A glutamate on a helix of the target, a eukaryotic BolA-like protein, sits amid a cluster of side chains from the starting nanobody. Nearby lie a short target strand and a proline-rich tail. All structures and binding effects here are computed, and none has been measured.

Target sequence: MGVTKEGVEETLKAKLTPTHLVVIDTSGGCGASFDIEIASSNFEGKRLLERHRLVNAALAEELKDIHALSIRKALTPKQWEEQHPAPENLATA

Starting nanobody: EVQLVESGGGVVQPGGSLRLSCAASGFTLSDYYMHWVRQAPGKGPEWVSSILRYTGRTLYADSVKGRFTISRDNSKNTLYLQMNSLRPEDTALYYCARTQYYYSSPSEILRNFDYSSQGTLVTVSS

Predicted complex (target, then binder):
Amino acid sequence: MGVTKEGVEETLKAKLTPTHLVVIDTSGGCGASFDIEIASSNFEGKRLLERHRLVNAALAEELKDIHALSIRKALTPKQWEEQHPAPENLATA
Amino acid sequence: EVQLVESGGGVVQPGGSLRLSCAASGFTLSDYYMHWVRQAPGKGPEWVSSILRYTGRTLYADSVKGRFTISRDNSKNTLYLQMNSLRPEDTALYYCARTQYYYSSPSEILRNFDYSSQGTLVTVSS
């Protein structure tokens, strides 16, 4: 199957310039389904449905070959920072 | 042109204090995630502290928590690291760095700077 996690990441980075992005292939590597967590300033002032539409629009070509897409988080960068307070493993070098 | 120029390093006795400055030009500090990193002689880089772009929250490595304070002065476009109660193990080259992306772990922060300063040496010795 043609869609890769890395390809989805590249497209979202190019079109939405996120400050945080996680893409998980939930189809065992086949590229048929993905979960997405994304933080982008492009979501400022937009309701959740509008944010999901921006993600879907950015992935319009990939969605032709994807069976399922779940947007688990679509947050502004400020919302992301408020919900994710610290890096882990601060004690390791 | 993006530049980060640091200053304030030097030699200090254990228990002493230093304040490091990192002056930014070519970009606005508050538009980026800003970090302090240090590298002791013969060792790999160690993340020290960050100030978050949107909330201004400050984060610290456990080894410096309670002794070091990161801050920024947006009117001077300058990042600071106040270092108190210095110890010999704090001896290192200190540099500042920026990222556009929020990274959730120190190792990702360390690998993904788009710009960093050249560094200023801090030596803590009797």

Numbering runs sequentially along each chain, not by an antibody scheme. The glutamate is target E81, contacted by binder Y33 and by L52, Y54, T55 and R57 in the second binding loop, CDR2. In CDR3, Y101 and Y102 meet the target strand, T19 to L21, while P106 touches L90 in the tail. Each trial mutates the best binder so far, called the incumbent.

Does Y101M sacrifice binding strength?

No, predicted strength improves, and the mutation is kept. Methionine still lies against target T19, H20 and L21, though it gives up the tyrosine's contact with P18 and its hydrogen bond to the L21 backbone. A flexible side chain may fit the strand more easily, but the contacts alone do not explain the gain.

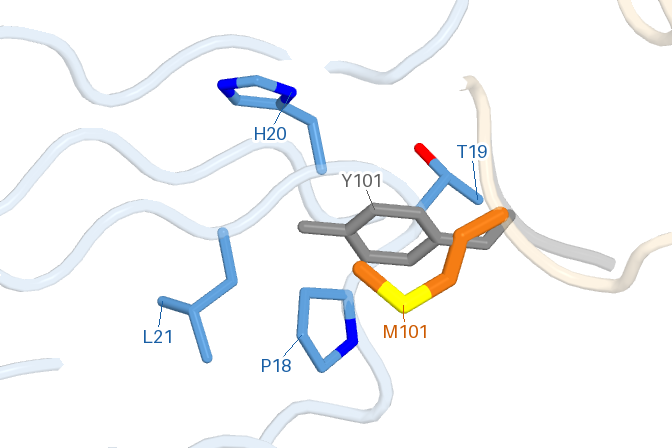
Y101M is shown with the old side chain in gray, the new in orange, and target P18, T19, H20 and L21 in blue. Throughout, dashed lines are the polar contacts of just the one model drawn; some don't hold up in repeat predictions, and the text doesn't count them.

How would you describe the impact of Y54W on binding?

Negative, the prediction says. The tyrosine rests on target P77, K78 and E81 and hydrogen-bonds to E81 through its backbone. With tryptophan the binder cannot be placed reliably, perhaps because the double ring is too bulky beside this helix.

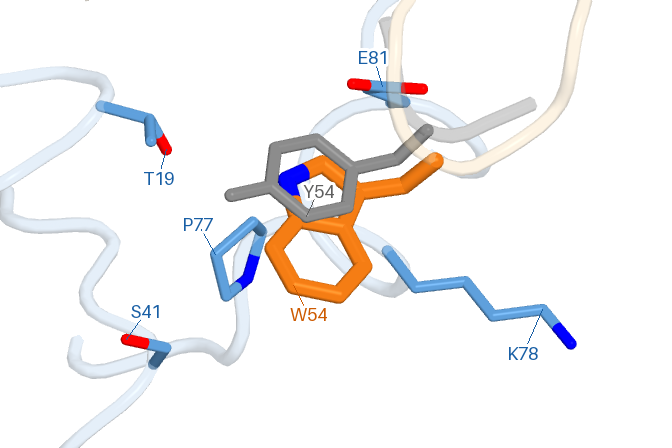
Y54W is shown beside target P77, K78 and E81.

In short, what is the expected effect of Y54H+R57V?

It is expected to diminish binding greatly. The pair replaces the tyrosine on the target helix and an arginine that only grazes target E81 and P85. No dependable complex emerges, and the two effects cannot be separated.

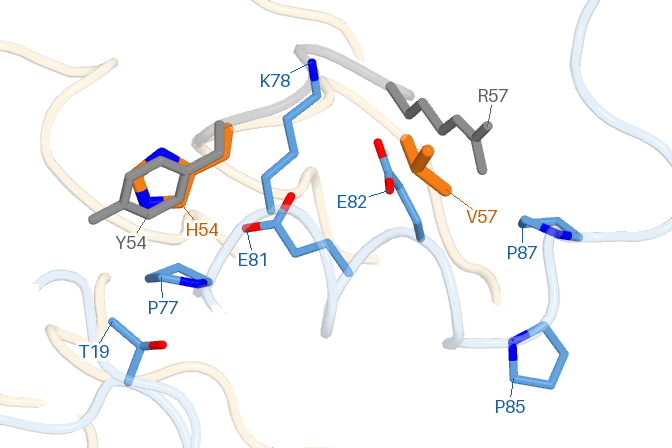
Y54H+R57V is shown with target P77, E81 and P85.

How does binding shift, if at all, with Y102A+F113L?

It shifts upward in the prediction, giving a new incumbent. Alanine keeps the backbone pairing with target T19 and the contact with W80, loses the hydrogen bond to the H84 backbone, and bonds to H20 through its own backbone. The binder repositions, bringing its Y54 onto target T19 and its R57 into a hydrogen bond with the E81 backbone. Position 113 has no steady target contact either way, so the smaller residue at 102 is the likelier cause, though this trial does not isolate it.

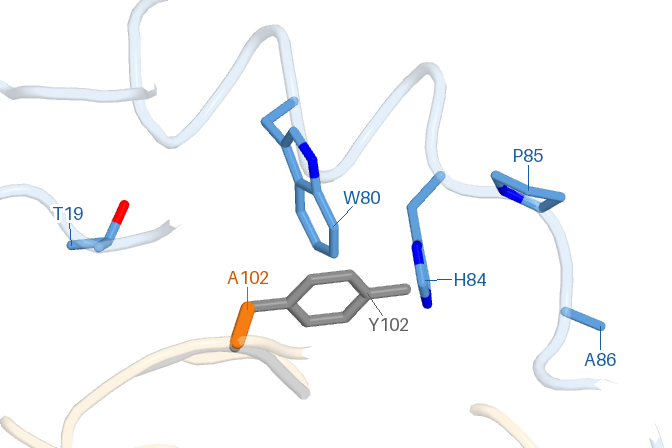
Y102A is shown with target T19, W80 and H84.

What's the binding verdict on L52T+Y54R+S107G?

Unfavorable: much weaker predicted binding, with no trustworthy bound structure. Binder L52 and Y54 both press against target E81, whereas S107 has no lasting contact. Losing their hydrophobic surface may cost more than an arginine near the glutamate can repay.

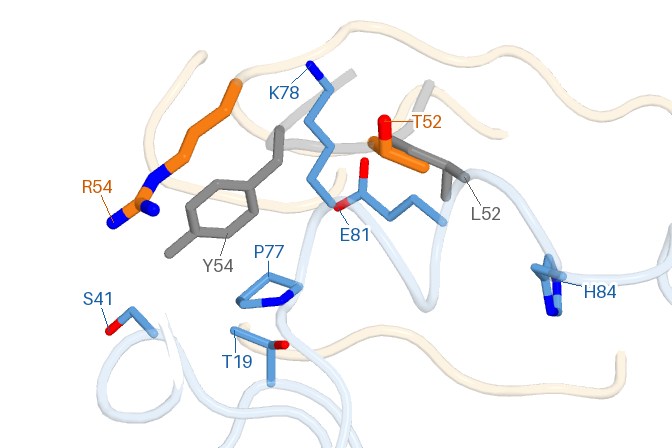
L52T+Y54R is laid onto the incumbent's pose near target T19, P77 and E81.

G56Y+S104R+P106H: good idea or bad idea for binding?

Good idea: predicted affinity rises, and all three mutations carry forward. Where serine only skimmed the target, R104 lies against W80 and H84, hydrogen-bonds to H84 and pairs backbones with E88. H106 extends the proline's contact with target P87 to E88 and N89, bonding to the backbones of P87 and E88. Binder I109 also reaches P87, while position 56 still only brushes E81. A better hold on the tail plausibly explains the gain.

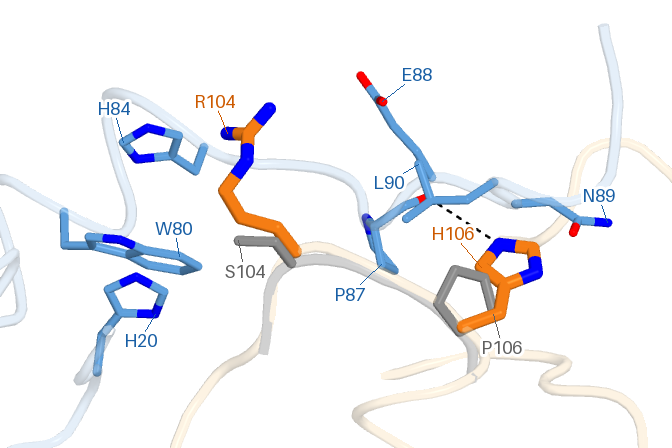
S104R+P106H is shown with target W80, H84, P87 and E88.

Does Y54M+Y103F sacrifice binding strength?

Yes, some predicted strength is sacrificed. M54 keeps the backbone bond to target E81 but trades T19 for K78, which binder T55 no longer touches. Position 103 stays at the fringe of target H20, W80 and P87. A flat ring may suit position 54 better, although either mutation could be responsible.

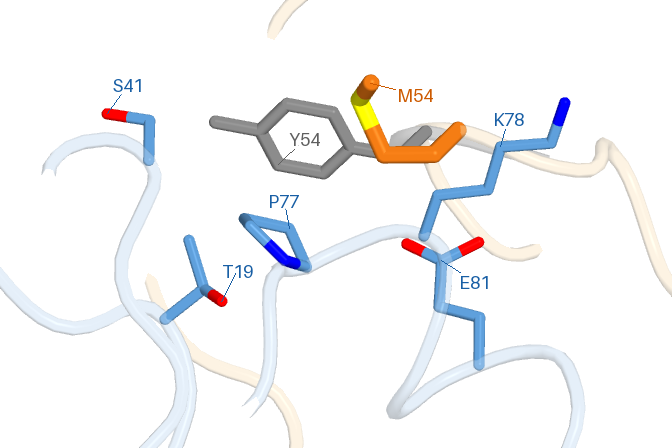
Y54M is shown with target T19, K78 and E81.

How would you describe the impact of Y54R+R104S+S105F?

Strongly negative, according to the computation, which finds no convincing placement. The mutations remove the ring on the target helix, take the arginine away from target W80 and H84, and enlarge the serine touching L90. With so much disturbed, no single cause stands out.

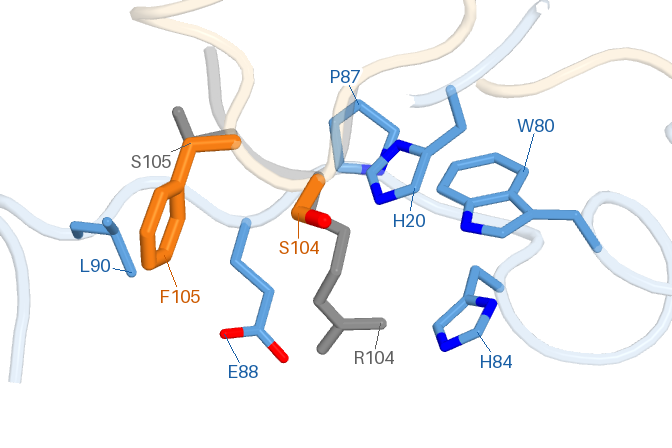
R104S+S105F is laid onto the incumbent's pose near target W80, H84 and L90.

Briefly, what is the expected effect of A102Y+R104M?

It is expected to diminish binding sharply. Tyrosine adds hydrogen bonds to the backbones of target H84 and P85, but methionine lacks the arginine's W80 contact and its bond to H84. Binder H106 also loses its bond to target P87, and binder Y54 leaves T19. The new contacts seem to come at the expense of more useful ones.

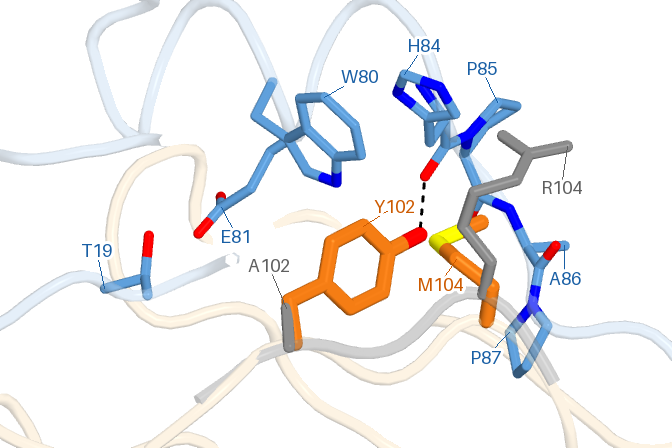
A102Y+R104M is shown with target W80, H84 and P85.

Can you tell me how binding shifts, if at all, with Y54F?

Predicted binding hardly shifts, so the incumbent stays. Phenylalanine preserves the contacts with target T19, P77 and E81, including the backbone bond, and adds K78. The tyrosine hydroxyl therefore looks dispensable as long as the ring remains.

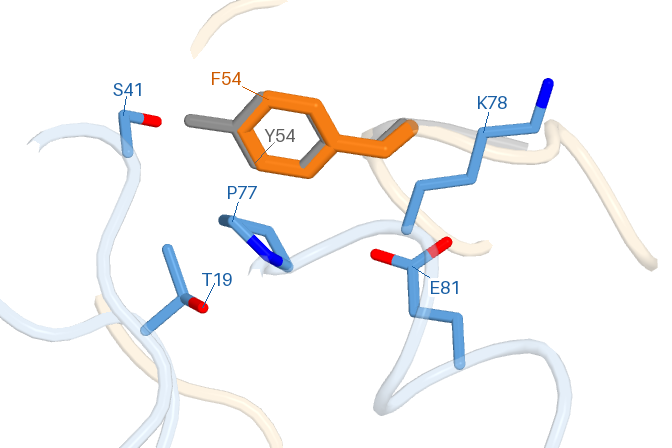
Y54F is shown with target T19, P77, K78 and E81.

What's the verdict on L52R+R53E+S105G?

Unfavorable: modelled binding is far weaker, and the binder's position becomes uncertain. In the incumbent, L52 leans on target E81, R53 lightly touches T19 and E81, and S105 meets L90. A new acid near E81 could repel it, and arginine may not fit the leucine's space, but neither idea is tested alone.

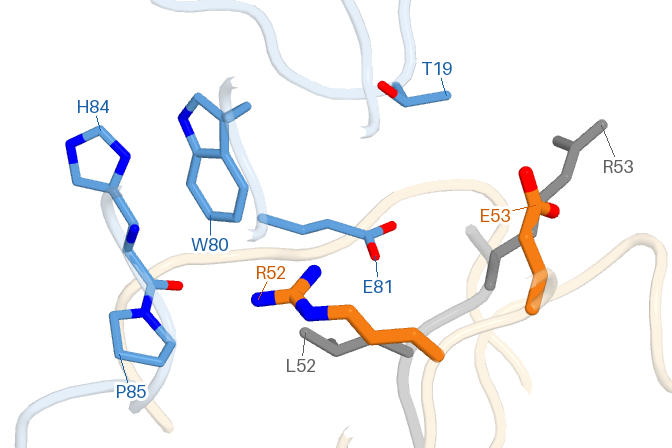
L52R+R53E is laid onto the incumbent's pose near target T19 and E81.

Is L52V+Y54H a good idea or a bad one for binding?

A bad one; predicted binding drops steeply, and no reliable arrangement is found. Valine is shorter than leucine, and histidine is smaller and more polar than tyrosine. Together they may leave target E81 and P77 poorly covered.

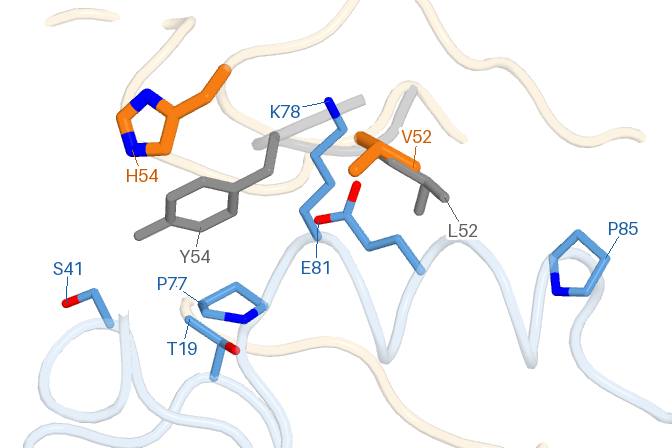
L52V+Y54H is laid onto the incumbent's pose near target P77 and E81.

Does H106P+I109L sacrifice binding strength?

Yes, computed strength falls. Proline touches only target L90, abandoning the histidine's contacts from P87 to N89, and L109 loses steady contact with P87. The binder shifts, and its R104 no longer pairs with the E88 backbone. Proline has no backbone NH to donate, which may make it a poor partner for this tail.

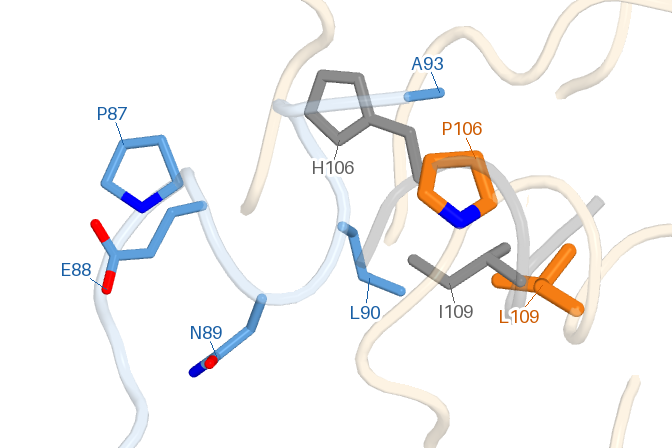
H106P+I109L is shown with target P87, E88, N89 and L90.

How would you describe the impact of T55K?

Severely negative, by prediction. Threonine nestles against target K78 and E81 and hydrogen-bonds to E81 through both backbone and side chain. Lysine yields no credible complex despite a charge opposite to the glutamate's. The site probably needs the short hydroxyl, and nearby K78 may repel another positive charge.

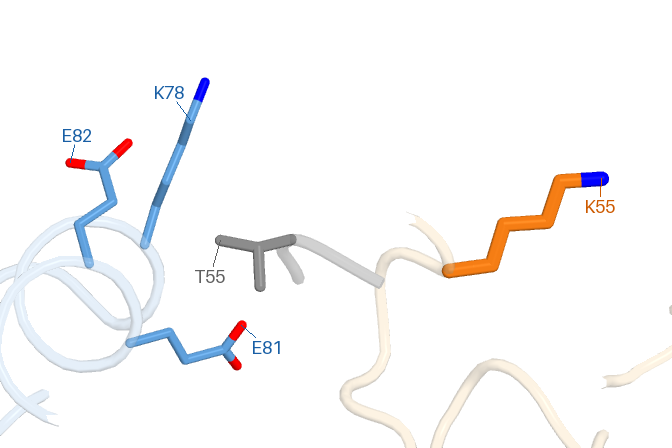
T55K is laid onto the incumbent's pose near target K78, E81 and E82.

What is the expected effect of Y54H+Y56H?

It is expected to diminish binding greatly, leaving the bound geometry unresolved. Binder Y56 scarcely reaches target E81, so suspicion falls on the loss of Y54 from T19, P77 and E81. Histidine at 54 has now fared badly with three different partner mutations, which is suggestive without isolating it.

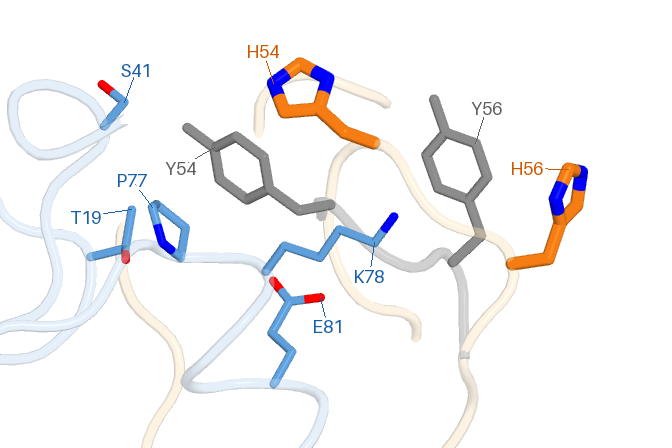
Y54H+Y56H is laid onto the incumbent's pose near target T19, P77 and E81.

Which way does binding shift, if at all, with A102Y+H106P?

It shifts downward in the model. Tyrosine bonds to the backbones of target H84 and A86, while proline keeps no steady hold on the tail. As the binder moves, its D62 and R104 find target A91 and P85, but its W47, Y54 and T55 lose P87, T19 and K78, respectively. The exchange appears to be a net loss.

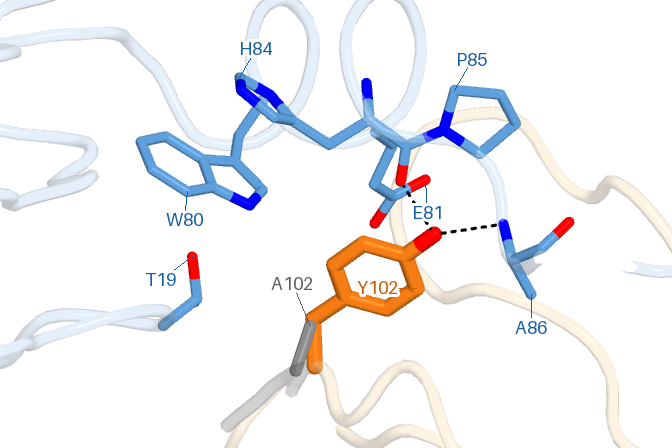
A102Y is shown with target W80, H84 and A86.

What's the binding verdict on A102Y alone?

Unfavorable: far weaker predicted binding. The ring adds contacts with target E81 and H84, yet the backbone bond to H20 disappears, as do the bonds from binder R104 to H84 and from binder H106 to P87. This single mutation shows that alanine matters in the incumbent, probably by leaving its neighbors room to engage the tail.

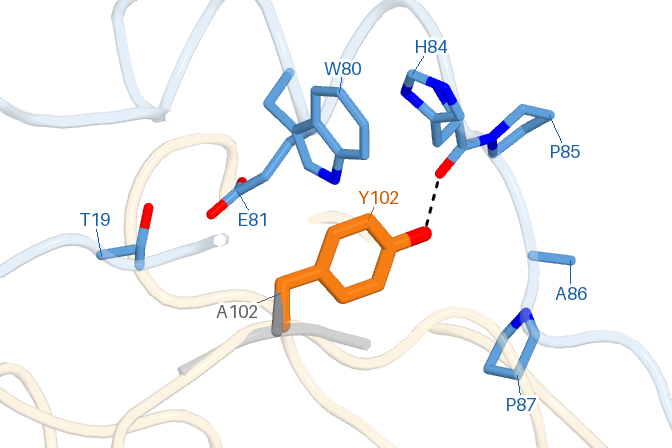
A102Y is shown with target E81, H84 and P87.

And A102Y+H106L: good idea or bad idea?

Bad idea; computed binding drops a long way. Tyrosine again lies against target H84, and binder R104 again loses its bond there. Leucine, whose side chain cannot hydrogen-bond, touches only target L90. The contacts do not make clear why Y102 costs less with proline at 106 than with leucine or histidine.

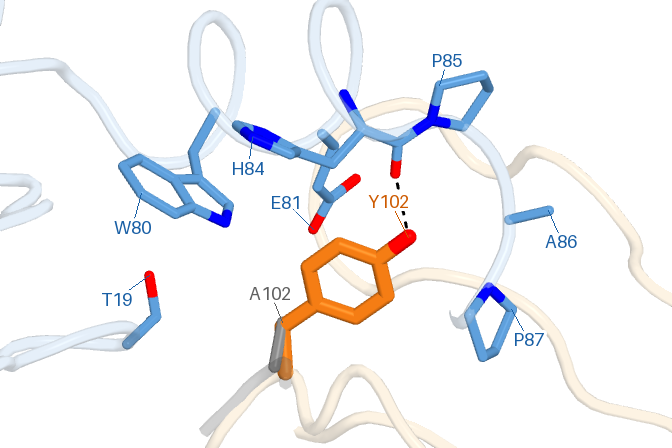
A102Y is shown with target T19, W80 and H84.

Does M101Y+A102Y+R104S sacrifice binding strength?

Yes, a great deal of predicted strength is lost, along with any well-defined pose. These reversions put two large rings back beside the target strand and remove the arginine from W80 and H84. The starting binder docked with all three residues, so their effect seems to depend on the surrounding sequence.

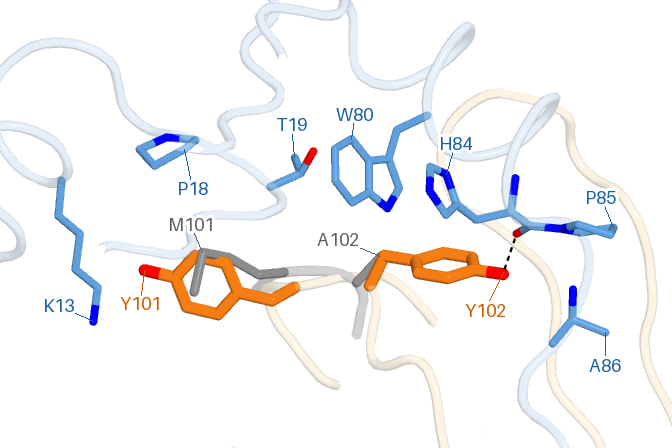
M101Y+A102Y is shown with target P18, T19, W80 and H84.

Which design comes out best overall?

It carries Y101M+Y102A+F113L+G56Y+S104R+P106H and is predicted to bind far better than the start, with moderate confidence in the modelled interface.

Final nanobody: EVQLVESGGGVVQPGGSLRLSCAASGFTLSDYYMHWVRQAPGKGPEWVSSILRYTYRTLYADSVKGRFTISRDNSKNTLYLQMNSLRPEDTALYYCARTQMAYRSHSEILRNLDYSSQGTLVTVSS

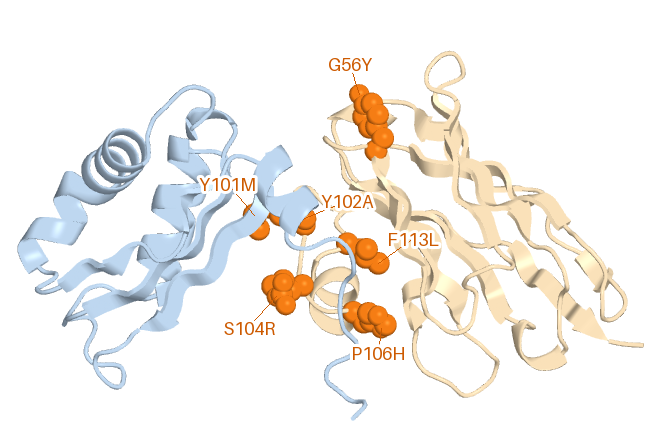
The final complex is shown with the target in pale blue, the binder in pale orange and the side chains that differ from the start as orange spheres.

What does this target want from a binder?

At the helix, the predictions favor a close, uncharged fit around target E81: hydrogen bonds from binder Y33 and T55, leucine at 52, and tyrosine or phenylalanine at 54. Y33 is never varied and L52 changes only alongside other residues, so their requirements are less certain.

Along the target strand, they favor flexible methionine at binder position 101 and small alanine at 102, whose backbone bonds to T19 and H20. Toward the tail, they favor arginine at 104 against target W80 and H84, and histidine at 106 along P87 to N89, both pairing with the E88 backbone. The evidence for those two comes from combined mutations, and no separate benefit is established for Y56 or L113.

The predictions argue against tryptophan at 54, lysine at 55 and tyrosine at 102, and against the combinations that put histidine or arginine at 54 or replace R104 or H106. Adding positive charge near E81 brings no predicted gain in these trials, and neither does a larger side chain that wins contacts while its neighbors lose hydrogen bonds.